# A nanobody against a NERD domain-containing protein

The target is a NERD domain-containing protein from Burkholderiaceae, possibly a single domain of it.

Target sequence: MFIKIVIAVVGFYLYKRLNGRRPHRTPRQARTEQRSSKEIGAAGEAAAQAKLRTTLRSVCGDDFYLHDGPLVIEHAPGTAFPTAEIDHLSITPFGVFVFETKNWSGRIPPSATPANLTRTAGNGTTEIRRSPIAQHRTKVRFLRDQLPPIWPVSGAGLFTSPEAVLDPELPSDLVSLDDLLHWMRVKRDTFKGPAQVDVARAKTAVLMYADSSTNALAAHTARVDKSRKLNRHQEAILGKFFH

Starting nanobody: QVQLQESGGGLVQAGGSLRLSCAASGGTSSINLMAWFRQAPGKAREFAAGIFVPIGYIDYEDSVKGRFTISRDNAKNTMYLQMNSLKPEDTAVYYCAALLRPGGWKALKGGGPDYWGKGTQVTVSS

Here is the predicted structure of the unmutated complex.
């Protein structure tokens, strides 16, 4: 049992290191033209959803659930931010999975902090962004606290751009779409539960915590957009004062 | 408002059996979990058995596993606890409890249910 787990973990690590050293794909010319950030994000989420569907079918056959579109959960009723958005929710016989997508291009080296990542663009410019692992951690913890503890809940950050180059020393839960199939097989192969997750029951349980109102996604998006505009305004003000 | 009413407690000899009932009424569609807790004299109230109502997932405290069986009649909104092979240490007040959405297993066991019954005494003589 422990030998199989060590072999699977070491195998995934070596696989990730070898594939992390491969050159970039040629940039997709049509994707780099004048799309809005909203259109770029939607394309990335659509690509991740399609890749998740094929991956789950390959690993699980028909025994999985992939939620159609983002799932809005009521994780903190009565607070200023009562809902959270899960970009992709899936349920398999070996766990409940929360995926957060990023459509970043360029090189992503190991970060000095667990909360942030650095992106190095092709022109050498660097940007600091919040890690997808930091983004999904609260959602994973909420679901773990609600669900039977024998059902594992895991999260991962999915990098949807084919031009993303992930350093092999990044945490294993930062995954390119090309590596997603292998990552999922490792999760299946390292599952330790006393019994498989009952996919139909787990779907029912997770959806009990969803905000099912007609306007749930729109209301959540409006709160997020307001917060984003405030943050950009504050950064612009600070940039003026420190140049 | 959810209301919970227990019945079926009493005096029984060691090795005997009892069946507790908990009838739920009021806003029962919001119930995520139902449970039996027990409080022995001089001890804190502790979880004995619970059911995640929408999915039928059941969990037991180790000391009662194999002897106690929880079940539910969805049509009557009634939960049962079949207690077999009773021991003197099972002597306690047994409480029915309910936890509403968005509550889950951690809140049930750690923070406490939203609604409680009045309790029913179970006494197991040696």
């Amino acid at each position: 049992m422990f030998i199989k787990i060590v072999i699977a973990v070491v195998g995934f690590y070596l696989y990730k290191r070898l594939n992390g050293r491969r050159p970039h794909r040629t940039p997709r010319q049509a994707r780099t033209e004048q799309r809005s950030s909203k259109e770029i994000g939607a394309a990335g989420e659509a690509a991740a959803q399609a890749k998740l569907r094929t991956t789950l079918r390959s690993v699980c056959g028909d025994d999985f659930y992939l939620h159609d579109g983002p799932l809005v959960i009521e994780h903190a009723p009565g607070t200023a931010f009562p809902t959270a958005e899960i970009d992709h929710l899936s349920i398999t016989p070996f766990g409940v999975f929360v995926f957060e997508t990023k459509n970043w291009s360029g090189r992503i080296p190991p970060s000095a902090t667990p909360a942030n990542l650095t992106r190095t663009a092709g022109n050498g410019t660097t940007e600091i962004r919040r890690s997808p692992i930091a983004q999904h951690r609260t959602k994973v913890r909420f679901l773990r606290d609600q669900l039977p503890p024998i059902w594992p809940v895991s999260g991962a950050g999915l990098f949807t751009s084919p031009e993303a180059v992930l350093d092999p020393e990044l945490p294993s839960d930062l995954v390119s779409l090309d590596d997603l199939l292998h990552w999922m097989r490792v999760k299946r192969d390292t599952f330790k539960g006393p019994a498989q997750v009952d996919v139909a029951r787990a779907k029912t349980a997770v959806l009990m915590y969803a905000d099912s109102s007609t306007n749930a996604l729109a209301a959540h998006t409006a709160r997020v957009d307001k917060s984003r505009k405030l943050n950009r305004h504050q950064e612009a003000i600070l940039g003026k004062f420190f140049h | 408002q959810v209301q919970l009413q227990e019945s079926g407690g009493g005096l029984v000899q060691a090795g005997g059996s009892l069946r507790l009932s908990c009838a739920a009424s009021g806003g029962t569609s919001s119930i995520n979990l139902m449970a039996w807790f027990r409080q022995a004299p001089g001890k804190a109230r502790e979880f004995a058995a619970g059911i995640f109502v929408p999915i039928g997932y059941i969990d037991y405290e180790d000391s009662v596993k194999g002897r106690f069986t929880i079940s539910r009649d969805n049509a009557k909104n009634t939960m049962y606890l079949q207690m077999n092979s009773l021991k003197p240490e099972d002597t306690a007040v047994y409480y029915c409890a309910a936890l509403l959405r968005p509550g889950g297993w951690k809140a049930l066991k750690g923070g406490g249910p939203d609604y409680w019954g009045k309790g029913t005494q179970v006494t197991v003589s040696s």

The starting design sits against two target helices and the loop from L147 to W151, with residues numbered sequentially along each chain rather than by an antibody scheme. In CDR2, F52, P54, I55 and Y57 cover a largely nonpolar target surface that includes P148, I150, W151, A205, M208 and Y209. The CDR3 backbone from G103 to K106 hydrogen-bonds to the target's Y209, Q146 and D145, while N32 of CDR1 hydrogen-bonds to Y209.

All structures and binding outcomes here come from computation, not experiment. Each mutant is built from and compared with the working design, the best found up to that point.

Mutant 1. G56D changes a CDR2 glycine that only grazes the target's R201. Predicted binding is improved, and this mutant becomes the working design. D56 hydrogen-bonds to R201 through its backbone. An acid near an arginine may also be electrostatically favorable, although no salt bridge appears.

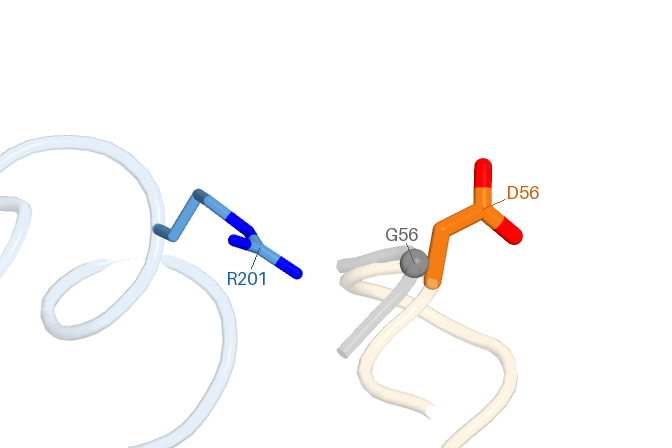
G56D near the target's R201, with the old residue in gray, the new side chain in orange and target residues in blue. The close-ups each come from a single predicted structure, whose polar contacts are dashed; the description keeps to bonds found in a majority of the models.

Mutant 2. R101K+P102G alters CDR3, where R101 lies against the target's M208 and P102 against P77 and Y209. The pair is expected to help, and both changes are carried forward. K101 makes no lasting contact, G102 only brushes Q146 and Y209, and the binder's F52 trades A205 for M208. The thinner CDR3 contacts do not explain the gain. A more flexible loop may settle better, but neither change can be credited alone.

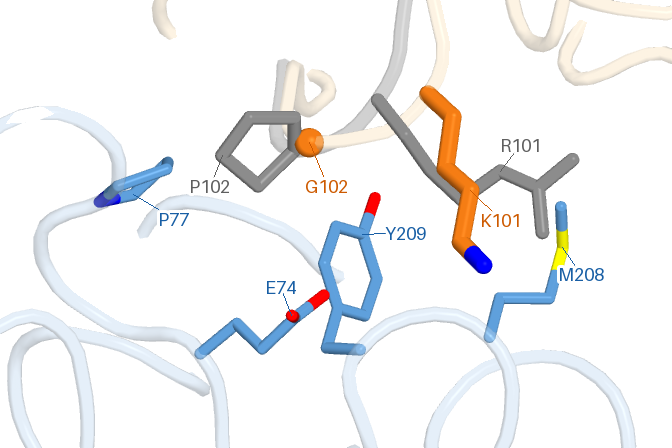
R101K+P102G with the target's E74, P77, M208 and Y209.

Mutant 3. P54N+Y57R replaces the proline resting on the target's M208 and the tyrosine covering P148 and I150. Predicted binding is sharply reduced. No reliable binding arrangement emerges. Both changes bring polar groups to nonpolar surface, and removing proline may also loosen CDR2, so either could be responsible.

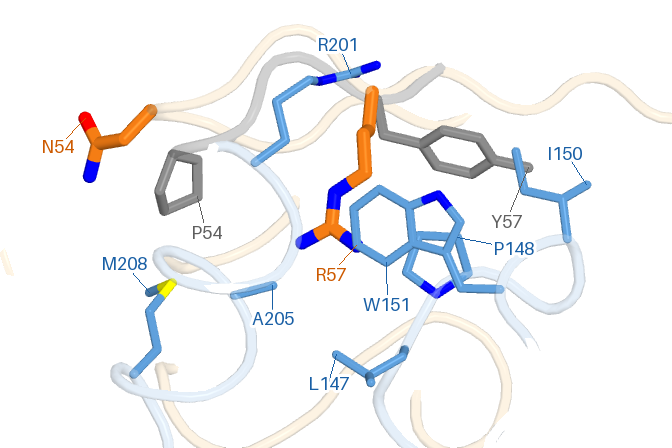
P54N+Y57R laid onto the working design's pose, with target residues including P148, I150, R201 and M208.

Mutant 4. In F52L+D56Y, the outgoing phenylalanine touches the target's P148, M208 and Y209, and the aspartate has a backbone bond to R201. The combination is expected to hurt badly. The nanobody can no longer be placed with confidence. Leucine may be too small to span the patch under the ring, or tyrosine may be a poor substitute for the small acid.

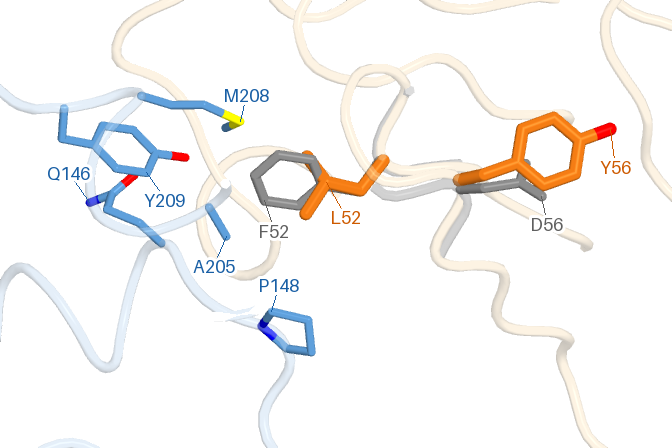
F52L+D56Y with target residues including P148, A205, M208 and Y209.

Mutant 5. I55V+Y57I changes I55, which nestles among the target's W151, R201, T204 and A205, along with the tyrosine over P148 and I150. Predicted binding is reduced. V55 stays with R201 and T204 but loses W151 and A205, while I57 keeps P148 and exchanges I150 for W151 and R201. The D56 backbone bond also disappears. The smaller side chains probably fill this surface less well, despite new contacts from the binder's N32, F52 and W105.

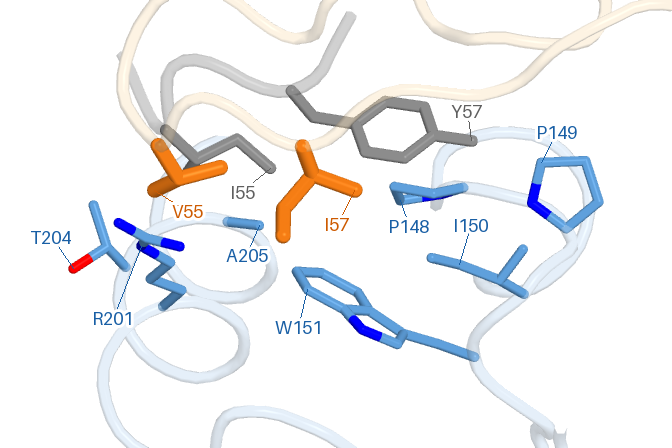
I55V+Y57I with target residues including P148, I150, W151, R201, T204 and A205.

Mutant 6. L99V shortens a CDR3 residue that has no persistent contact with the target. Predicted binding is essentially unchanged, and the working design keeps leucine. Valine also stays clear of the target, which probably explains the tolerance. The D56 bond to R201 is lost here too, suggesting that this bond is not decisive by itself.

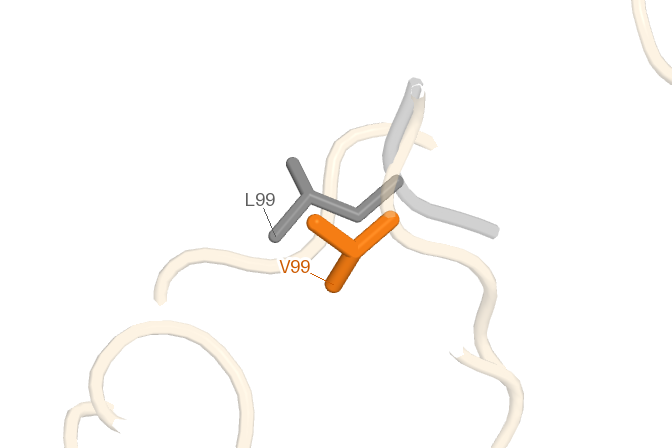
L99V, with no target residue close enough to be drawn.

Mutant 7. N32D+Y57E puts acids in place of N32, which now leans on the target's M208, and Y57, over P148 and I150. A large reduction in predicted binding follows. The modelled complex is too uncertain to read for contacts. Carboxylates are costly to withdraw from water against nonpolar side chains, a penalty that could apply at either position.

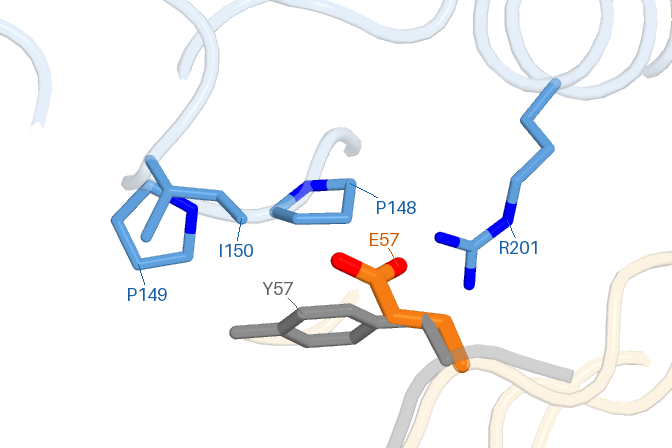
Y57E laid onto the working design's pose, with the target's P148, P149, I150 and R201.

Mutant 8. G104S adds a small side chain where the CDR3 backbone hydrogen-bonds to the target's Q146. The change is expected to hurt. S104 rests against Q146 without that bond, and the D56 bond to R201 is also lost, although the binder's F52 regains A205. The loop may need the close approach or unusual backbone angles that glycine allows.

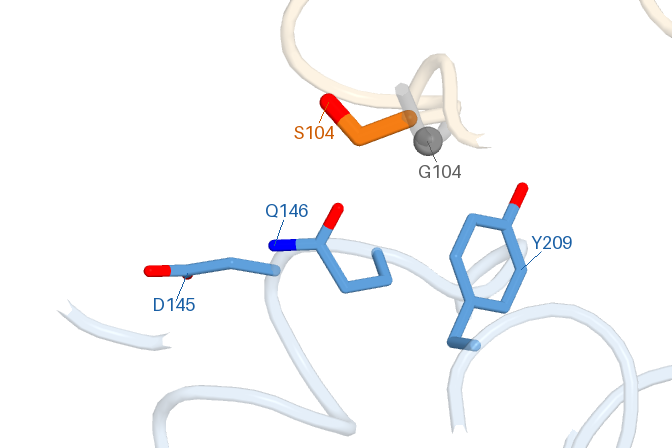
G104S with the target's D145, Q146 and Y209.

Mutant 9. G104D places an acid at the same glycine, the backbone partner of the target's Q146. Predicted binding is greatly reduced. No dependable placement is found. Aspartate is bulkier than serine and may crowd the site further, and repulsion from the target's nearby D145 could add to the cost.

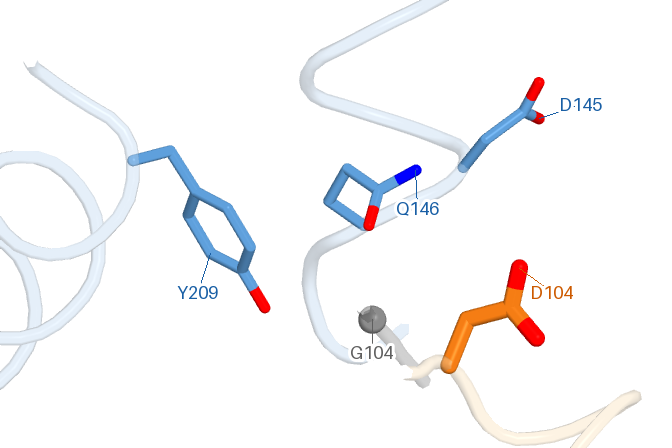
G104D with the target's D145, Q146 and Y209.

Mutant 10. Y57I, now on its own, removes the ring that lies across the target's P148 and I150. Predicted binding is reduced. I57 touches P148 and W151 but misses I150, and the binder's I55 loses A205. N32, F52 and W105 gain the same contacts as in mutant 5, again without compensating. Nonpolar character alone seems insufficient here, and the reach of the flat ring probably matters.

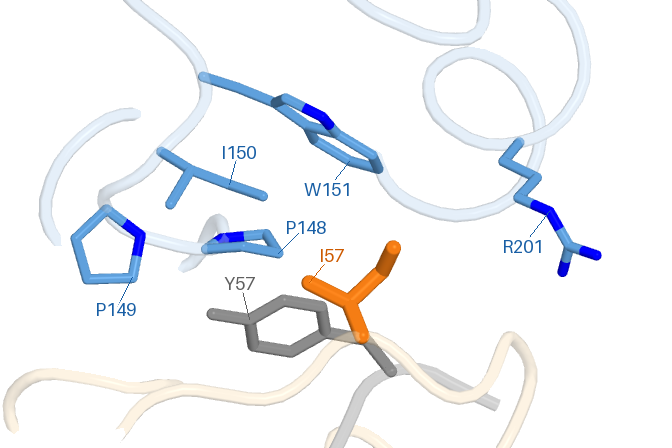
Y57I with the target's P148, P149, I150, W151 and R201.

Mutant 11. K106Q neutralizes a lysine that packs against the target's D145, forms a salt bridge and a backbone-to-backbone hydrogen bond with it, and lies near the positive R141. Predicted binding stays about the same, so lysine is retained. Q106 preserves the packing and the backbone bond. Losing the attraction to D145 may be offset by relief of the repulsion from R141.

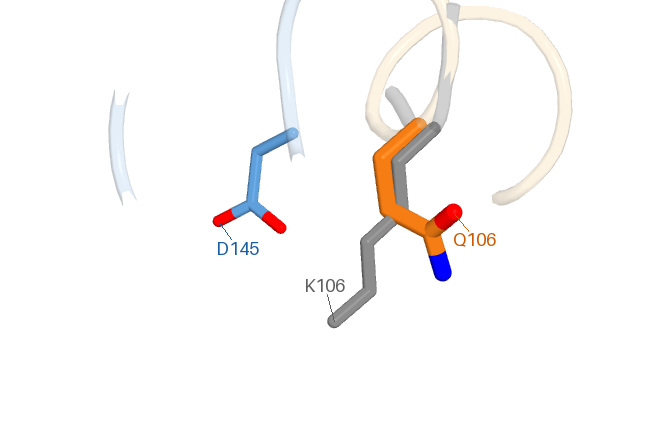
K106Q with the target's D145.

Mutant 12. I55E introduces a charge at the isoleucine seated among the target's W151, R201, T204 and A205. This is expected to hurt severely. The nanobody finds no convincing position on the target. Although R201 might seem a partner for glutamate, the site probably acts as a nonpolar hollow, lined in part by the arginine's hydrocarbon stem.

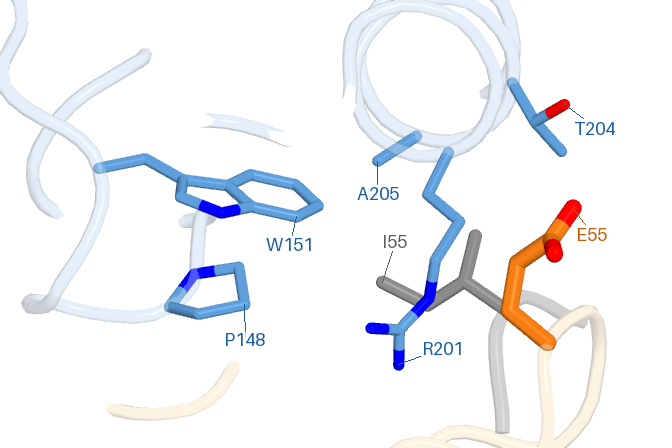
I55E laid onto the working design's pose, with the target's P148, W151, R201, T204 and A205.

Mutant 13. G104Y+K106T changes the glycine bonded to the target's Q146 and the lysine paired with D145. Predicted binding is much reduced. The model offers no trustworthy interface. Tyrosine is the likelier cause, since even serine is unfavorable at 104, but a branched threonine could also disturb the backbone at 106.

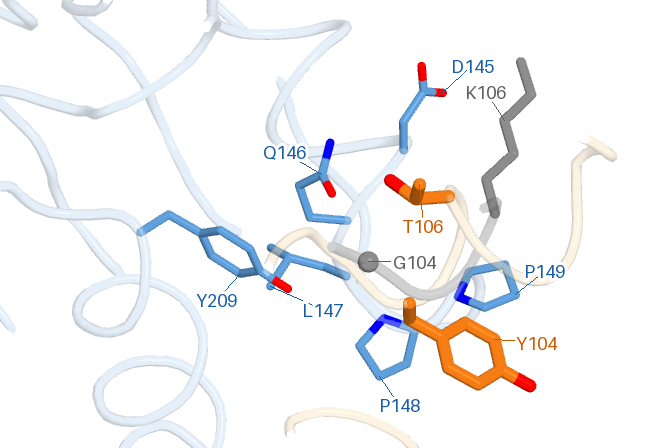
G104Y+K106T laid onto the working design's pose, with target residues including D145, Q146 and Y209.

Mutant 14. G102D+W105N replaces G102, in light contact with the target's Q146 and Y209, and W105, which now lies on P149 and bonds backbone to backbone with Q146. The pair is expected to hurt greatly. How the mutant would dock is unclear. Losing the broad indole ring could weaken packing, and aspartate could restrict the loop, but the two effects cannot be separated.

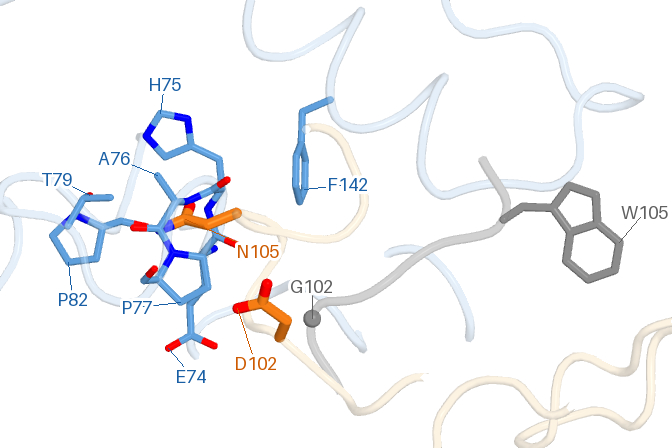
G102D+W105N laid onto the working design's pose, with target residues including E74, P77 and F142.

Mutant 15. G104N puts a neutral amide on the glycine that bonds to the target's Q146. Predicted binding is steeply reduced. As with aspartate, no credible arrangement results, so charge is unlikely to be the main problem. All the variants at 104 are consistent with a position that has little room for any side chain.

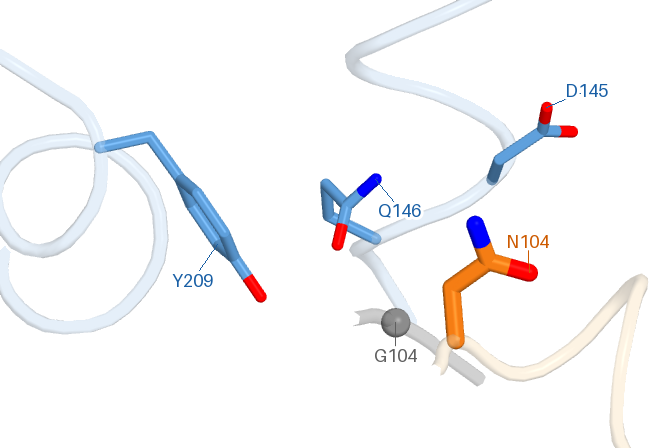
G104N with the target's D145, Q146 and Y209.

Mutant 16. I55F substitutes an aromatic ring for the isoleucine among the target's W151, R201, T204 and A205. Predicted binding is strongly reduced. F55 touches only R201 and T204, and the backbone bonds from positions 55 and 56 to R201 are gone. The binder's F52 loses Y209 and P54 loses M208, despite gains elsewhere for N32, F52 and W105. The ring probably fits the hollow poorly and displaces CDR2.

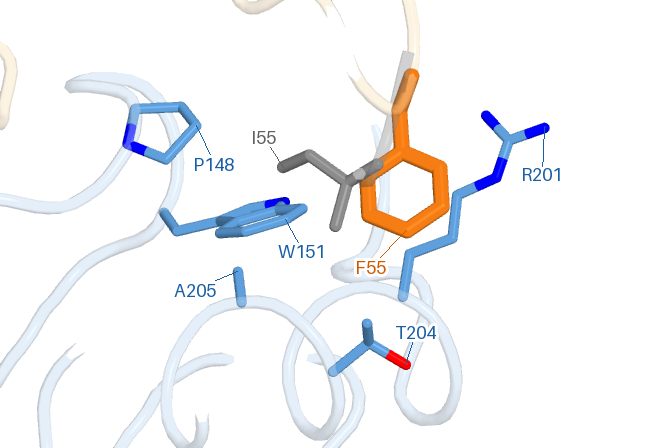
I55F with the target's P148, W151, R201, T204 and A205.

The best design overall is mutant 2, carrying G56D+R101K+P102G. Its predicted binding is greatly improved over the start, and its interface is modelled with moderate confidence.

Final nanobody: QVQLQESGGGLVQAGGSLRLSCAASGGTSSINLMAWFRQAPGKAREFAAGIFVPIDYIDYEDSVKGRFTISRDNAKNTMYLQMNSLKPEDTAVYYCAALLKGGGWKALKGGGPDYWGKGTQVTVSS

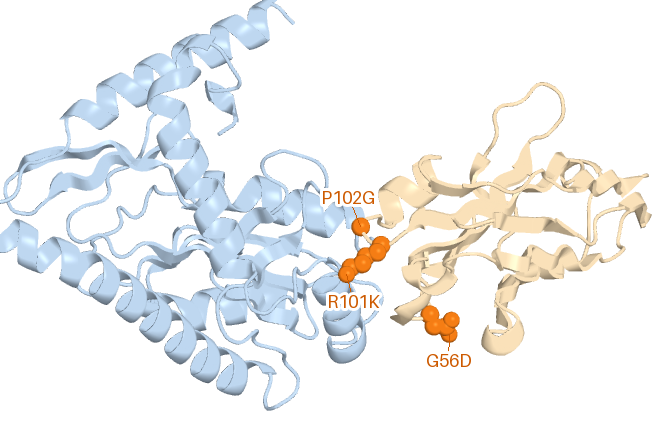
The whole final complex, with the target in pale blue, the binder in pale orange and the side chains that differ from the start as orange spheres.

For this target, the predictions favor a CDR2 shaped closely to the nonpolar surface. Isoleucine at binder position 55 suits the hollow by W151 and A205, tyrosine at 57 spans the target's P148 and I150, and aspartate at 56 is preferred to glycine beside R201. N32, F52, P54 and W105 supply further packing and appear worth keeping, although each was changed only as part of a pair.

In CDR3, the predictions favor backbone hydrogen bonding to the target's D145, Q146 and Y209, with glycine at 104 and the K101 and G102 combination ahead of it. Position 99 tolerates valine, and 106 tolerates glutamine. The changes to avoid are a side chain at 104, an acid or aromatic ring at 55, loss of the ring at 57 and, more tentatively, charged groups against the nonpolar patch.